Designing a minibinder against a Thermoplasma protein

The target is a TIGR00725 family protein from Thermoplasma, or possibly one domain of it. Its binding site combines an exposed strand edge with a neighboring helical surface, much of it hydrophobic. The structures and effects on binding described here come from prediction, so treat them as plausible estimates that nobody has measured.

The target sequence is: MPELNIAVIGGSRVSQEVCTLSYNVGRILAKYNVVVFCGGLTGVMECVSKGVSEGNGIVVGILPGYDPSEANDYVTIKVPTGMGYMRNFLIIRASQAVISIDGSAGTLSEASFAISEGKDVVSLFELNIPRKKEKEGHVYVEPDPEKAVQMAIELAKNWKWHEENE

The starting binder, a 68-residue miniprotein, is: MTKEEMEKAKKEAMEKFEKDEPDAKGVVLVVDENPKTKKLTISVSAAGIDDEFVLVDLIVEGIKAVLS

Here is the predicted structure of the unmutated complex.
Amino acid sequence: MPELNIAVIGGSRVSQEVCTLSYNVGRILAKYNVVVFCGGLTGVMECVSKGVSEGNGIVVGILPGYDPSEANDYVTIKVPTGMGYMRNFLIIRASQAVISIDGSAGTLSEASFAISEGKDVVSLFELNIPRKKEKEGHVYVEPDPEKAVQMAIELAKNWKWHEENE
Amino acid sequence: MTKEEMEKAKKEAMEKFEKDEPDAKGVVLVVDENPKTKKLTISVSAAGIDDEFVLVDLIVEGIKAVLS
Repeated sequence: MPELNIAVIGGSRVSQEVCTLSYNVGRILAKYNVVVFCGGLTGVMECVSKGVSEGNGIVVGILPGYDPSEANDYVTIKVPTGMGYMRNFLIIRASQAVISIDGSAGTLSEASFAISEGKDVVSLFELNIPRKKEKEGHVYVEPDPEKAVQMAIELAKNWKWHEENE
Repeated sequence: MTKEEMEKAKKEAMEKFEKDEPDAKGVVLVVDENPKTKKLTISVSAAGIDDEFVLVDLIVEGIKAVLS
């Protein structure tokens, strides 16, 4: 199976229920031949990283600062960038599909960027992003973690790495 | 590798790049593996890149190369 790049986005502070859901998403992702990309910090990022890492998967934490120690304990590969919030563009552009776990303002910003770049987002929570152009990506709402991951995998397989569309 | 050692390695790699190619633009990635945990740290430095999306694309390509 080809290696796929899946971004996971979500809030930096979450309830235990959202953390358990994020952990489960991470465990399911680890069953596939994928590299998971996230912001490497807390909340969804940490809970997903734990699930992926404990499932023997690969999770890349793209960090906003320069200090790799700011990464949560479960990140497999740390990428301190010093780009601050802008490092979220790296997370999105490195991935073929995006899984969104909550609806915070930061998550909406990241998901909107993905949609504008033509990438699809599978959200486990309600998420509404207006589409105006045919080349923009789609948001799919799927609250079941197994179905959400399966959908993200299929969407990622259909992603074409190209810069020909201007 | 300590934080200070990593920063020194990045600075030296960037200085070598700029010395060899003084007008060139690019990114330098320094990869460090923790010998106990086997976890990687990829540190990034850039020179001469004014466009943030060009910078993003070069860093993404670098990360993908390390992973492949």

The binder's second strand pairs with the target's backbone at T76 and K78. Its second helix lies across the target's M86, F89, L90, R93 and A94, and reaches F37 at its far end. Every mutation is in the binder, and each design is made from the running best and compared with it.

What happens with K3A, T41F and I42P together? K3 grazes target D67, T41 rests against target P68 and P80, and I42 touches target I77 and V79 while hydrogen bonding to the backbone of K78. The combination is predicted to be strongly deleterious, and no reliable pose emerges. Proline lacks the amide hydrogen used in strand pairing, which makes I42P a likely culprit, although the bulky phenylalanine could also contribute.

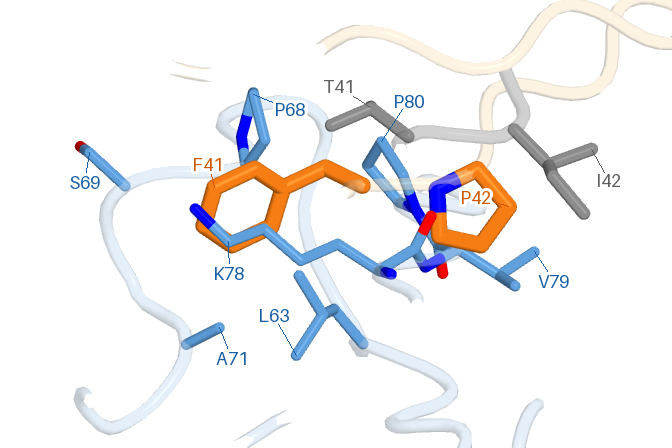
I42P and T41F laid onto the earlier pose near target P68, K78, V79 and P80, with old side chains gray, new ones orange and target residues blue. The close-ups each come from a single predicted structure, whose polar contacts are dashed; the discussion ignores those that don't recur across predictions.

How about V56I alone? V56 sits in the second helix, against the target's F89, L90 and R93. This mutation is predicted to be beneficial and enters the running best. Isoleucine keeps those neighbors and also reaches target M83, suggesting that the extra carbon fills spare hydrophobic space. Elsewhere, binder L67 gains target V35 and binder K39 loses target V75.

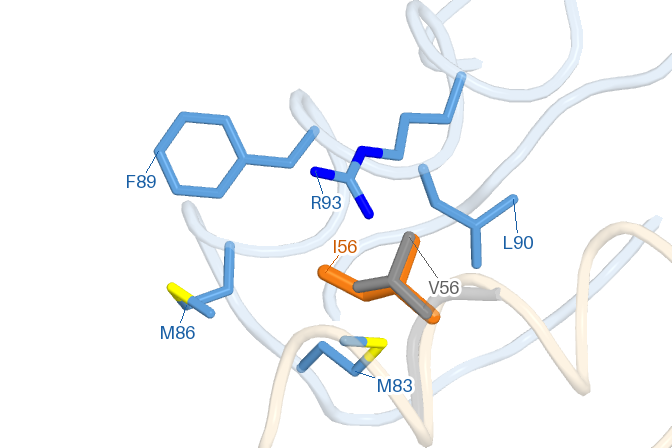
V56I beside target M83, M86, F89, L90 and R93.

What do F53L, I56N and L67Y do to that helix? F53 contacts target F89, R93 and F113, I56 covers the patch around target L90, and L67 meets target V35. Together they are predicted to be severely deleterious, leaving no trustworthy pose. Burying a polar asparagine is probably costly, but the lost aromatic ring at 53 and the added bulk at 67 may matter too.

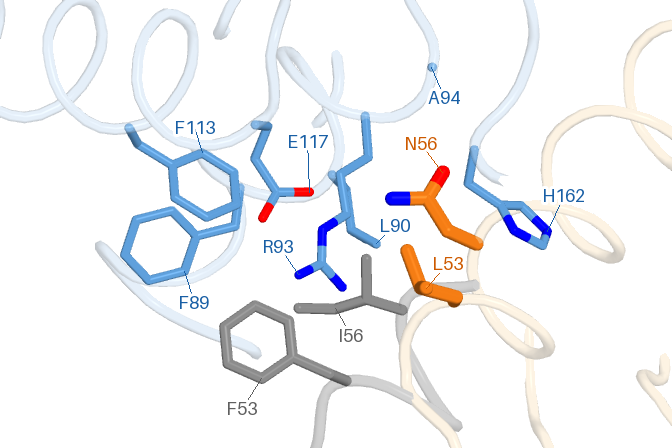
I56N and F53L near target F89, L90, R93, A94 and F113.

How does the strand respond to K39D and I42V? K39 hydrogen bonds to the backbone of target D73 and leans on T76, while I42 lies against target I77 and V79. The pair is predicted to be deleterious. D39 trades the hydrogen bond for a salt bridge with target K78, and V42 keeps its backbone pairing but loses its side-chain contacts. Binder L67 picks up target F37 and V60. Apparently these gains do not repay the losses.

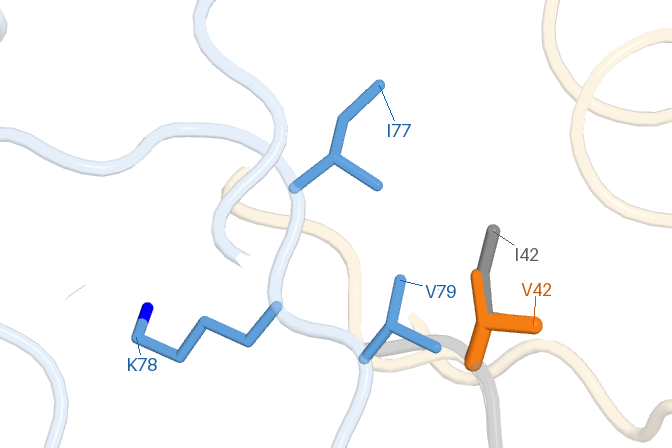
I42V beside target I77, K78 and V79.

What about E15D, in the first helix, where E15 has no lasting contact with the target? The change is predicted to be neutral, so the running best stays. Aspartate also makes no contact, and shortening an acid away from the interface presumably alters little.

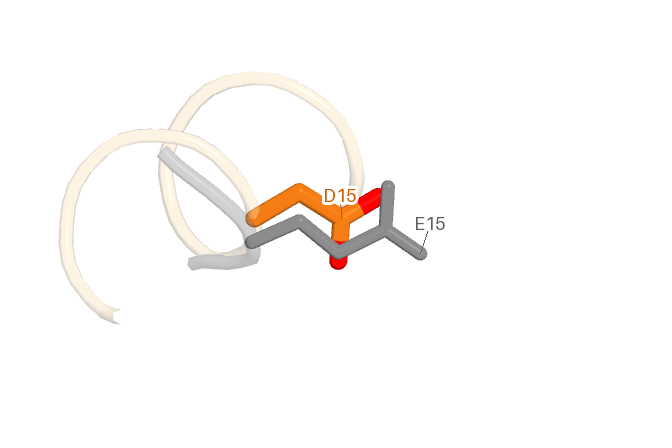
E15D, with no target residue close enough to draw.

What follows from L40P and T41S? L40 pairs with the backbone of target T76 and K78 and touches I77, and T41 contacts target P68 and P80. The effect is predicted to be highly deleterious, with no dependable placement of the binder. Proline probably disrupts the strand pairing, while serine gives up a methyl group that could help it sit against the target's prolines.

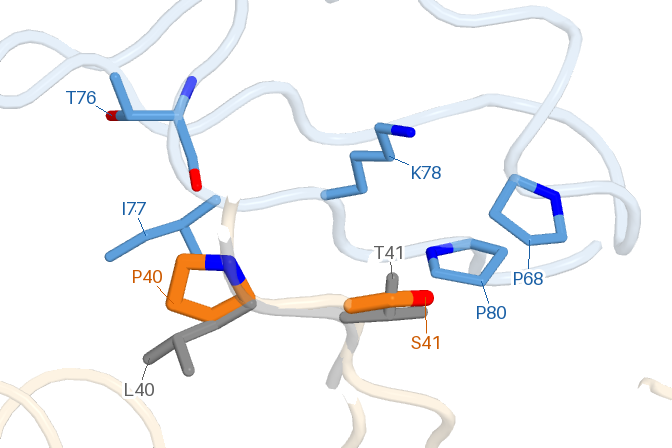
L40P and T41S laid onto the earlier pose near target P68, T76, I77, K78 and P80.

Does K64R make a difference? K64, in the second helix, only brushes the target's N5 and W161. This one is predicted to be neutral and is not kept. Arginine does settle against target W161, as its flat charged group often does with aromatic rings, but this contact seems to add little.

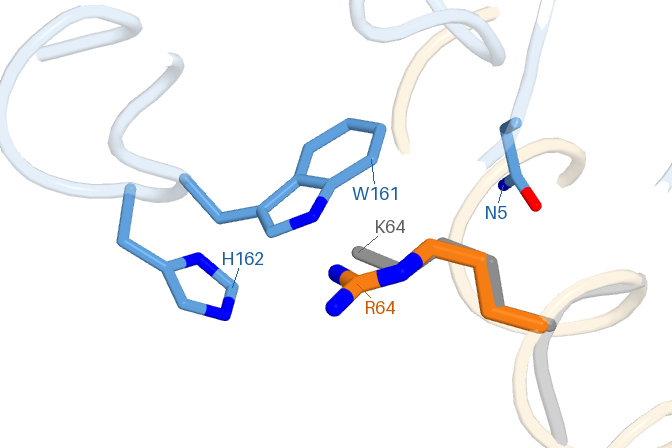
K64R near target N5, W161 and H162.

What comes of combining K39N with V60I? K39 still contacts target D73 and T76, and the binder's V60 faces target L90, R93 and A94. The pair is predicted to be beneficial, and both mutations carry forward. N39 stays on target T76 but loses the hydrogen bond, while I60 keeps the same neighbors as valine. Binder L55 now meets target M83, and binder I56 loses target F89 and R93. A fuller fit at 60 is a plausible explanation, though neither mutation is tested alone.

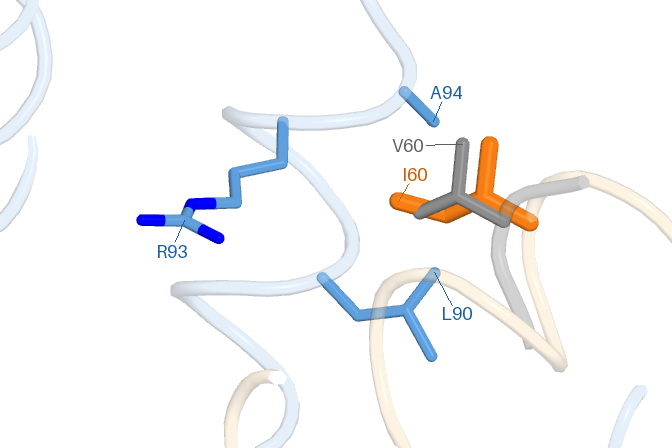
V60I beside target L90, R93 and A94.

Now what about I59P with L67A? Both sit in the second helix, I59 against target L90 and L67 against target V35. They are predicted to be very deleterious, and the model finds no convincing pose. Proline in mid-helix probably distorts the binding face, and alanine leaves little side chain to cover the target's hydrophobic strand residues.

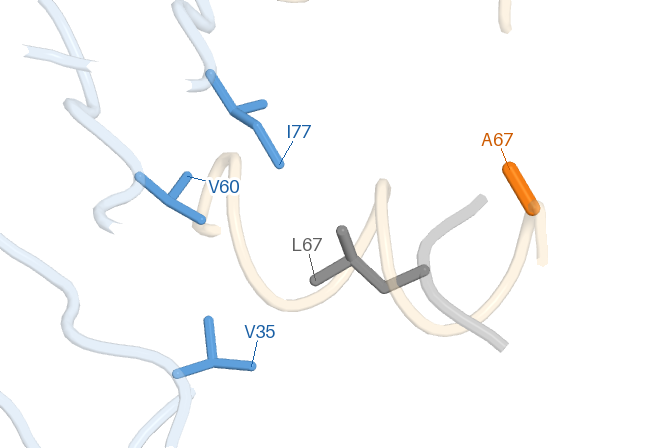
L67A laid onto the earlier pose near target V35, V60 and I77.

What does L55V do on its own? L55 extends from the second helix to target M83. The substitution is predicted to be deleterious. Valine makes no lasting target contact, although binder I56 regains target R93. The shorter side chain likely cannot reach the methionine, and valine is also less comfortable in a helix than leucine.

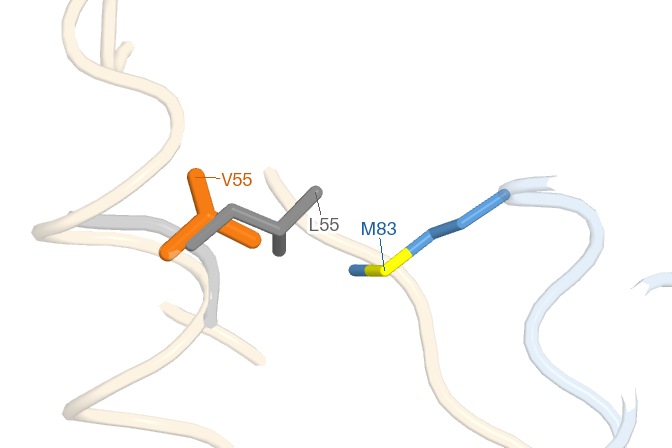
L55V beside target M83.

How do L40I and L67G fare? L40 pairs with the target strand and touches its I77, while L67 rests on target V35. This design is predicted to be strongly deleterious and yields no reliable pose. Glycine removes a hydrophobic side chain and tends to loosen helices, which seems the likelier cause, but the altered branching at 40 cannot be cleared.

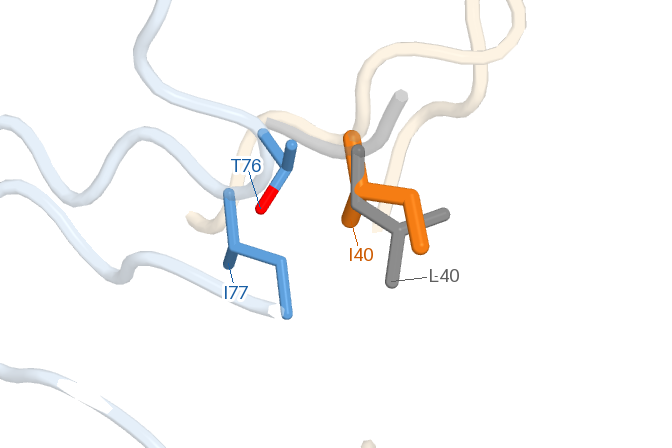
L40I beside target T76 and I77.

What is the effect of M6R, E18L and N39K? M6 and E18, in the first helix, have no steady target partners, and N39 touches target T76. The trio is predicted to be beneficial and becomes the running best. R6 reaches target P68, and the restored K39 recovers its hydrogen bond to the backbone of target D73. L18 stays clear of the target, and binder K3 loses a salt bridge with target D67. Either new contact could help, but their shares cannot be separated.

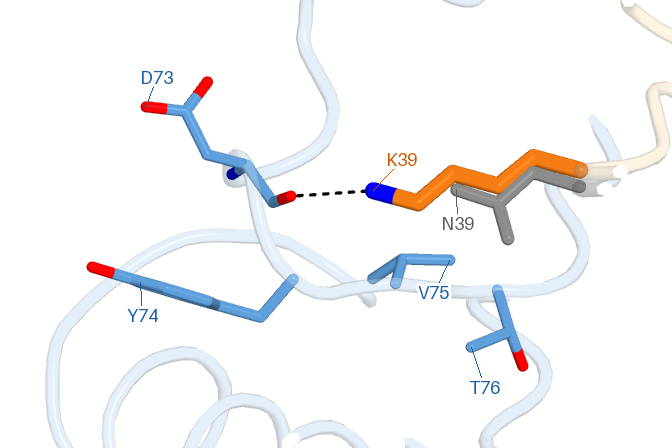
N39K beside target D73, Y74, V75 and T76.

What if K16E, S43P and L67I come together? K16 in the first helix makes no target contact, S43 in the second strand skims target P80, and L67 touches target V35. The set is predicted to be neutral and is left behind. E16 remains uninvolved, P43 still skims target P80, and I67 adds target I77 to V35. Proline is probably tolerated here because 43 lies just beyond the residues that pair with the target's backbone.

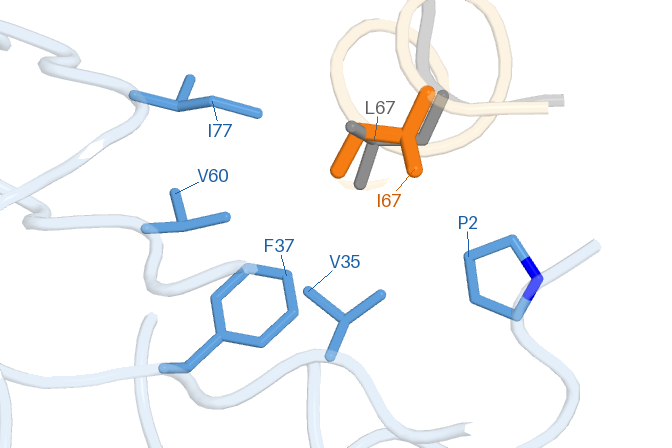
L67I near target V35, F37, V60 and I77.

And K16E with L67I, leaving S43 alone? Again the starting points are a lysine away from the target and a leucine on target V35. The result is also predicted to be neutral, and the running best is unchanged. I67 again touches target V35 and I77, so the two similar hydrophobic residues look interchangeable. Comparison with the previous design suggests that S43P matters little.

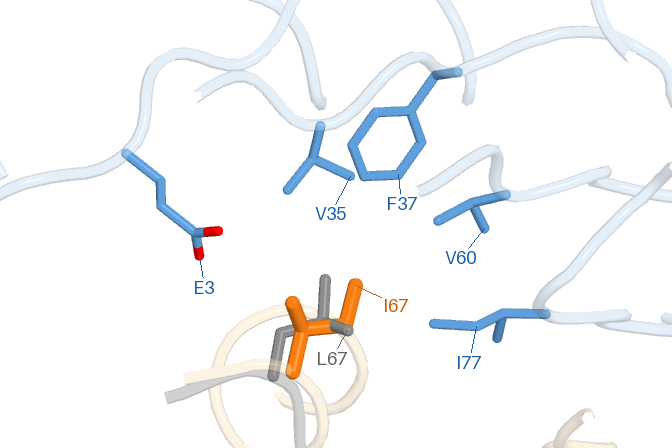
L67I with target E3, V35, F37, V60 and I77.

Where do R6Y, K39R and L55F lead? R6 contacts target P68, K39 contacts target D73 and T76, and L55 contacts target M83. Their joint effect is predicted to be strongly deleterious. Y6 barely reaches target P68, but R39 keeps lysine's contacts and adds target Y74, and F55 remains on target M83. The contacts do not explain so large a drop, though the bulkier side chains may fit poorly.

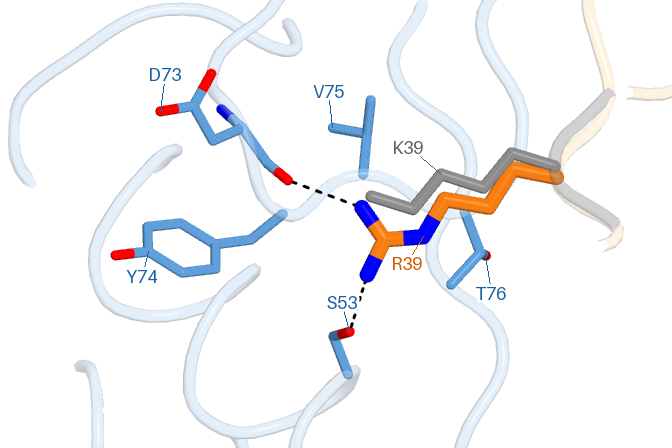
K39R near target D73, Y74, V75 and T76.

What about K10V and G48N? K10, in the first helix, grazes target Y66, and G48 sits in a loop with no steady target contact. These mutations are predicted to be beneficial, and both join the running best. Neither new residue holds a target contact, so the interface offers no explanation. An effect on the binder's own fold is possible.

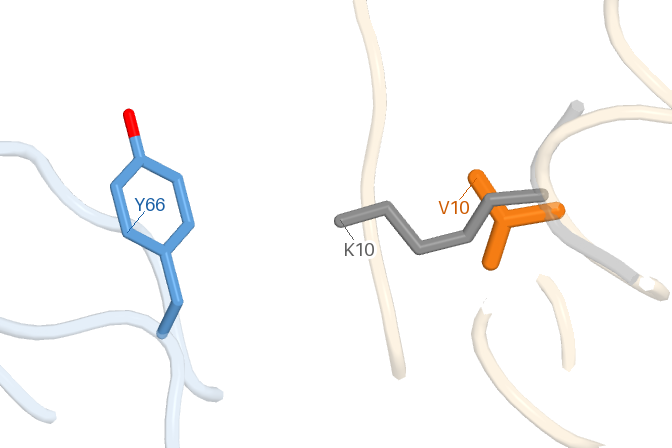
K10V near target Y66.

What happens with E52I, F53L and I56V in the second helix? E52 lies against target M86, F53 against target F89, R93 and F113, and I56 against target M83, L90 and R93. The combination is predicted to be heavily deleterious. The pose shifts, putting I52 on target V79 and V56 on target V60, while L53 loses touch with the target. Binder K39 and L40 lose target T76, and L40 also loses target I77. Smaller side chains at 53 and 56 may no longer anchor the helix, though E52I could share the blame.

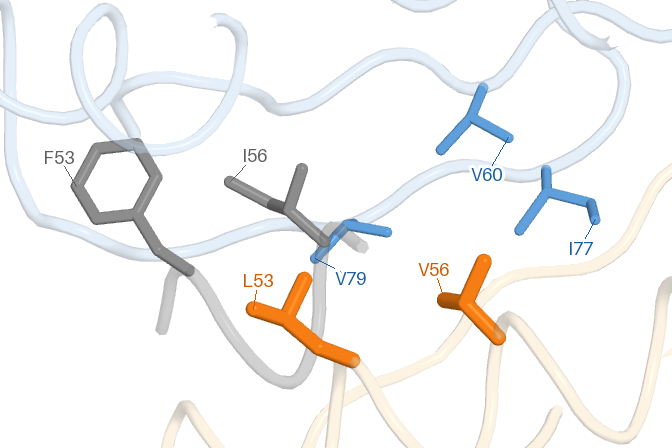
I56V and F53L, with the old binder laid onto the new pose near target V60, I77 and V79.

Do K38G and I49V change anything? K38 in the second strand and I49 in a loop both lack steady target contacts. The pair is predicted to be neutral and is not adopted. Neither replacement engages the target, consistent with these positions lying outside the interface.

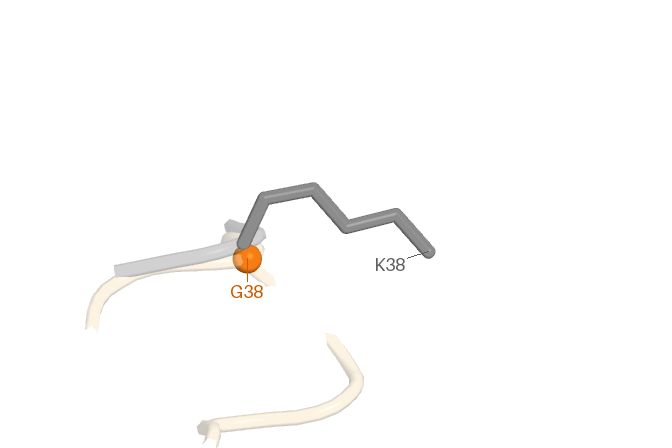
K38G, with no target residue near enough to show.

The best design overall is the one produced by K10V and G48N. It differs from the start by M6R, K10V, E18L, G48N, V56I and V60I, with lysine restored at 39. It is predicted to be far better than the starting binder, and its modelled interface is confident.

Its sequence is: MTKEEREKAVKEAMEKFLKDEPDAKGVVLVVDENPKTKKLTISVSAANIDDEFVLIDLIIEGIKAVLS

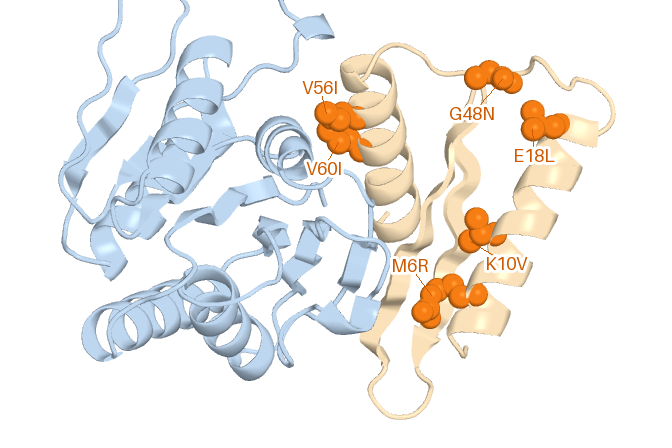
The final complex, with the target pale blue, the binder pale orange and side chains that differ from the start as orange spheres.

The predictions favor a binder that pairs a strand with the target's T76 and K78 and lays a hydrophobic helix face over its L90. On the binder's strand, they favor L40 and I42 for backbone pairing and for covering target I77 and V79, with T41 against target P68 and P80. K39 reaching the backbone of target D73 and R6 reaching target P68 belong to the best design, though neither is tested alone.

On the binder's helix, the clearest predicted preferences are isoleucine over valine at 56 and leucine over valine at 55, both reaching target M83. The best design also keeps the aromatic F53 against target F89, R93 and F113, the acidic D57 in a salt bridge with target R93, and E52 against target M86. Isoleucines at 59, 60 and 63 cover target L90, A94, F37 and V79, and either leucine or isoleucine at 67 suits target V35.

The predictions argue against proline in the paired strand or mid-helix, a polar residue at 56, and shrinking the hydrophobic side chains at 42, 53 or 67, although these warnings all come from combined mutations. They also give no reason to add bulk or contacts indiscriminately, since several designs gain a contact with no predicted benefit.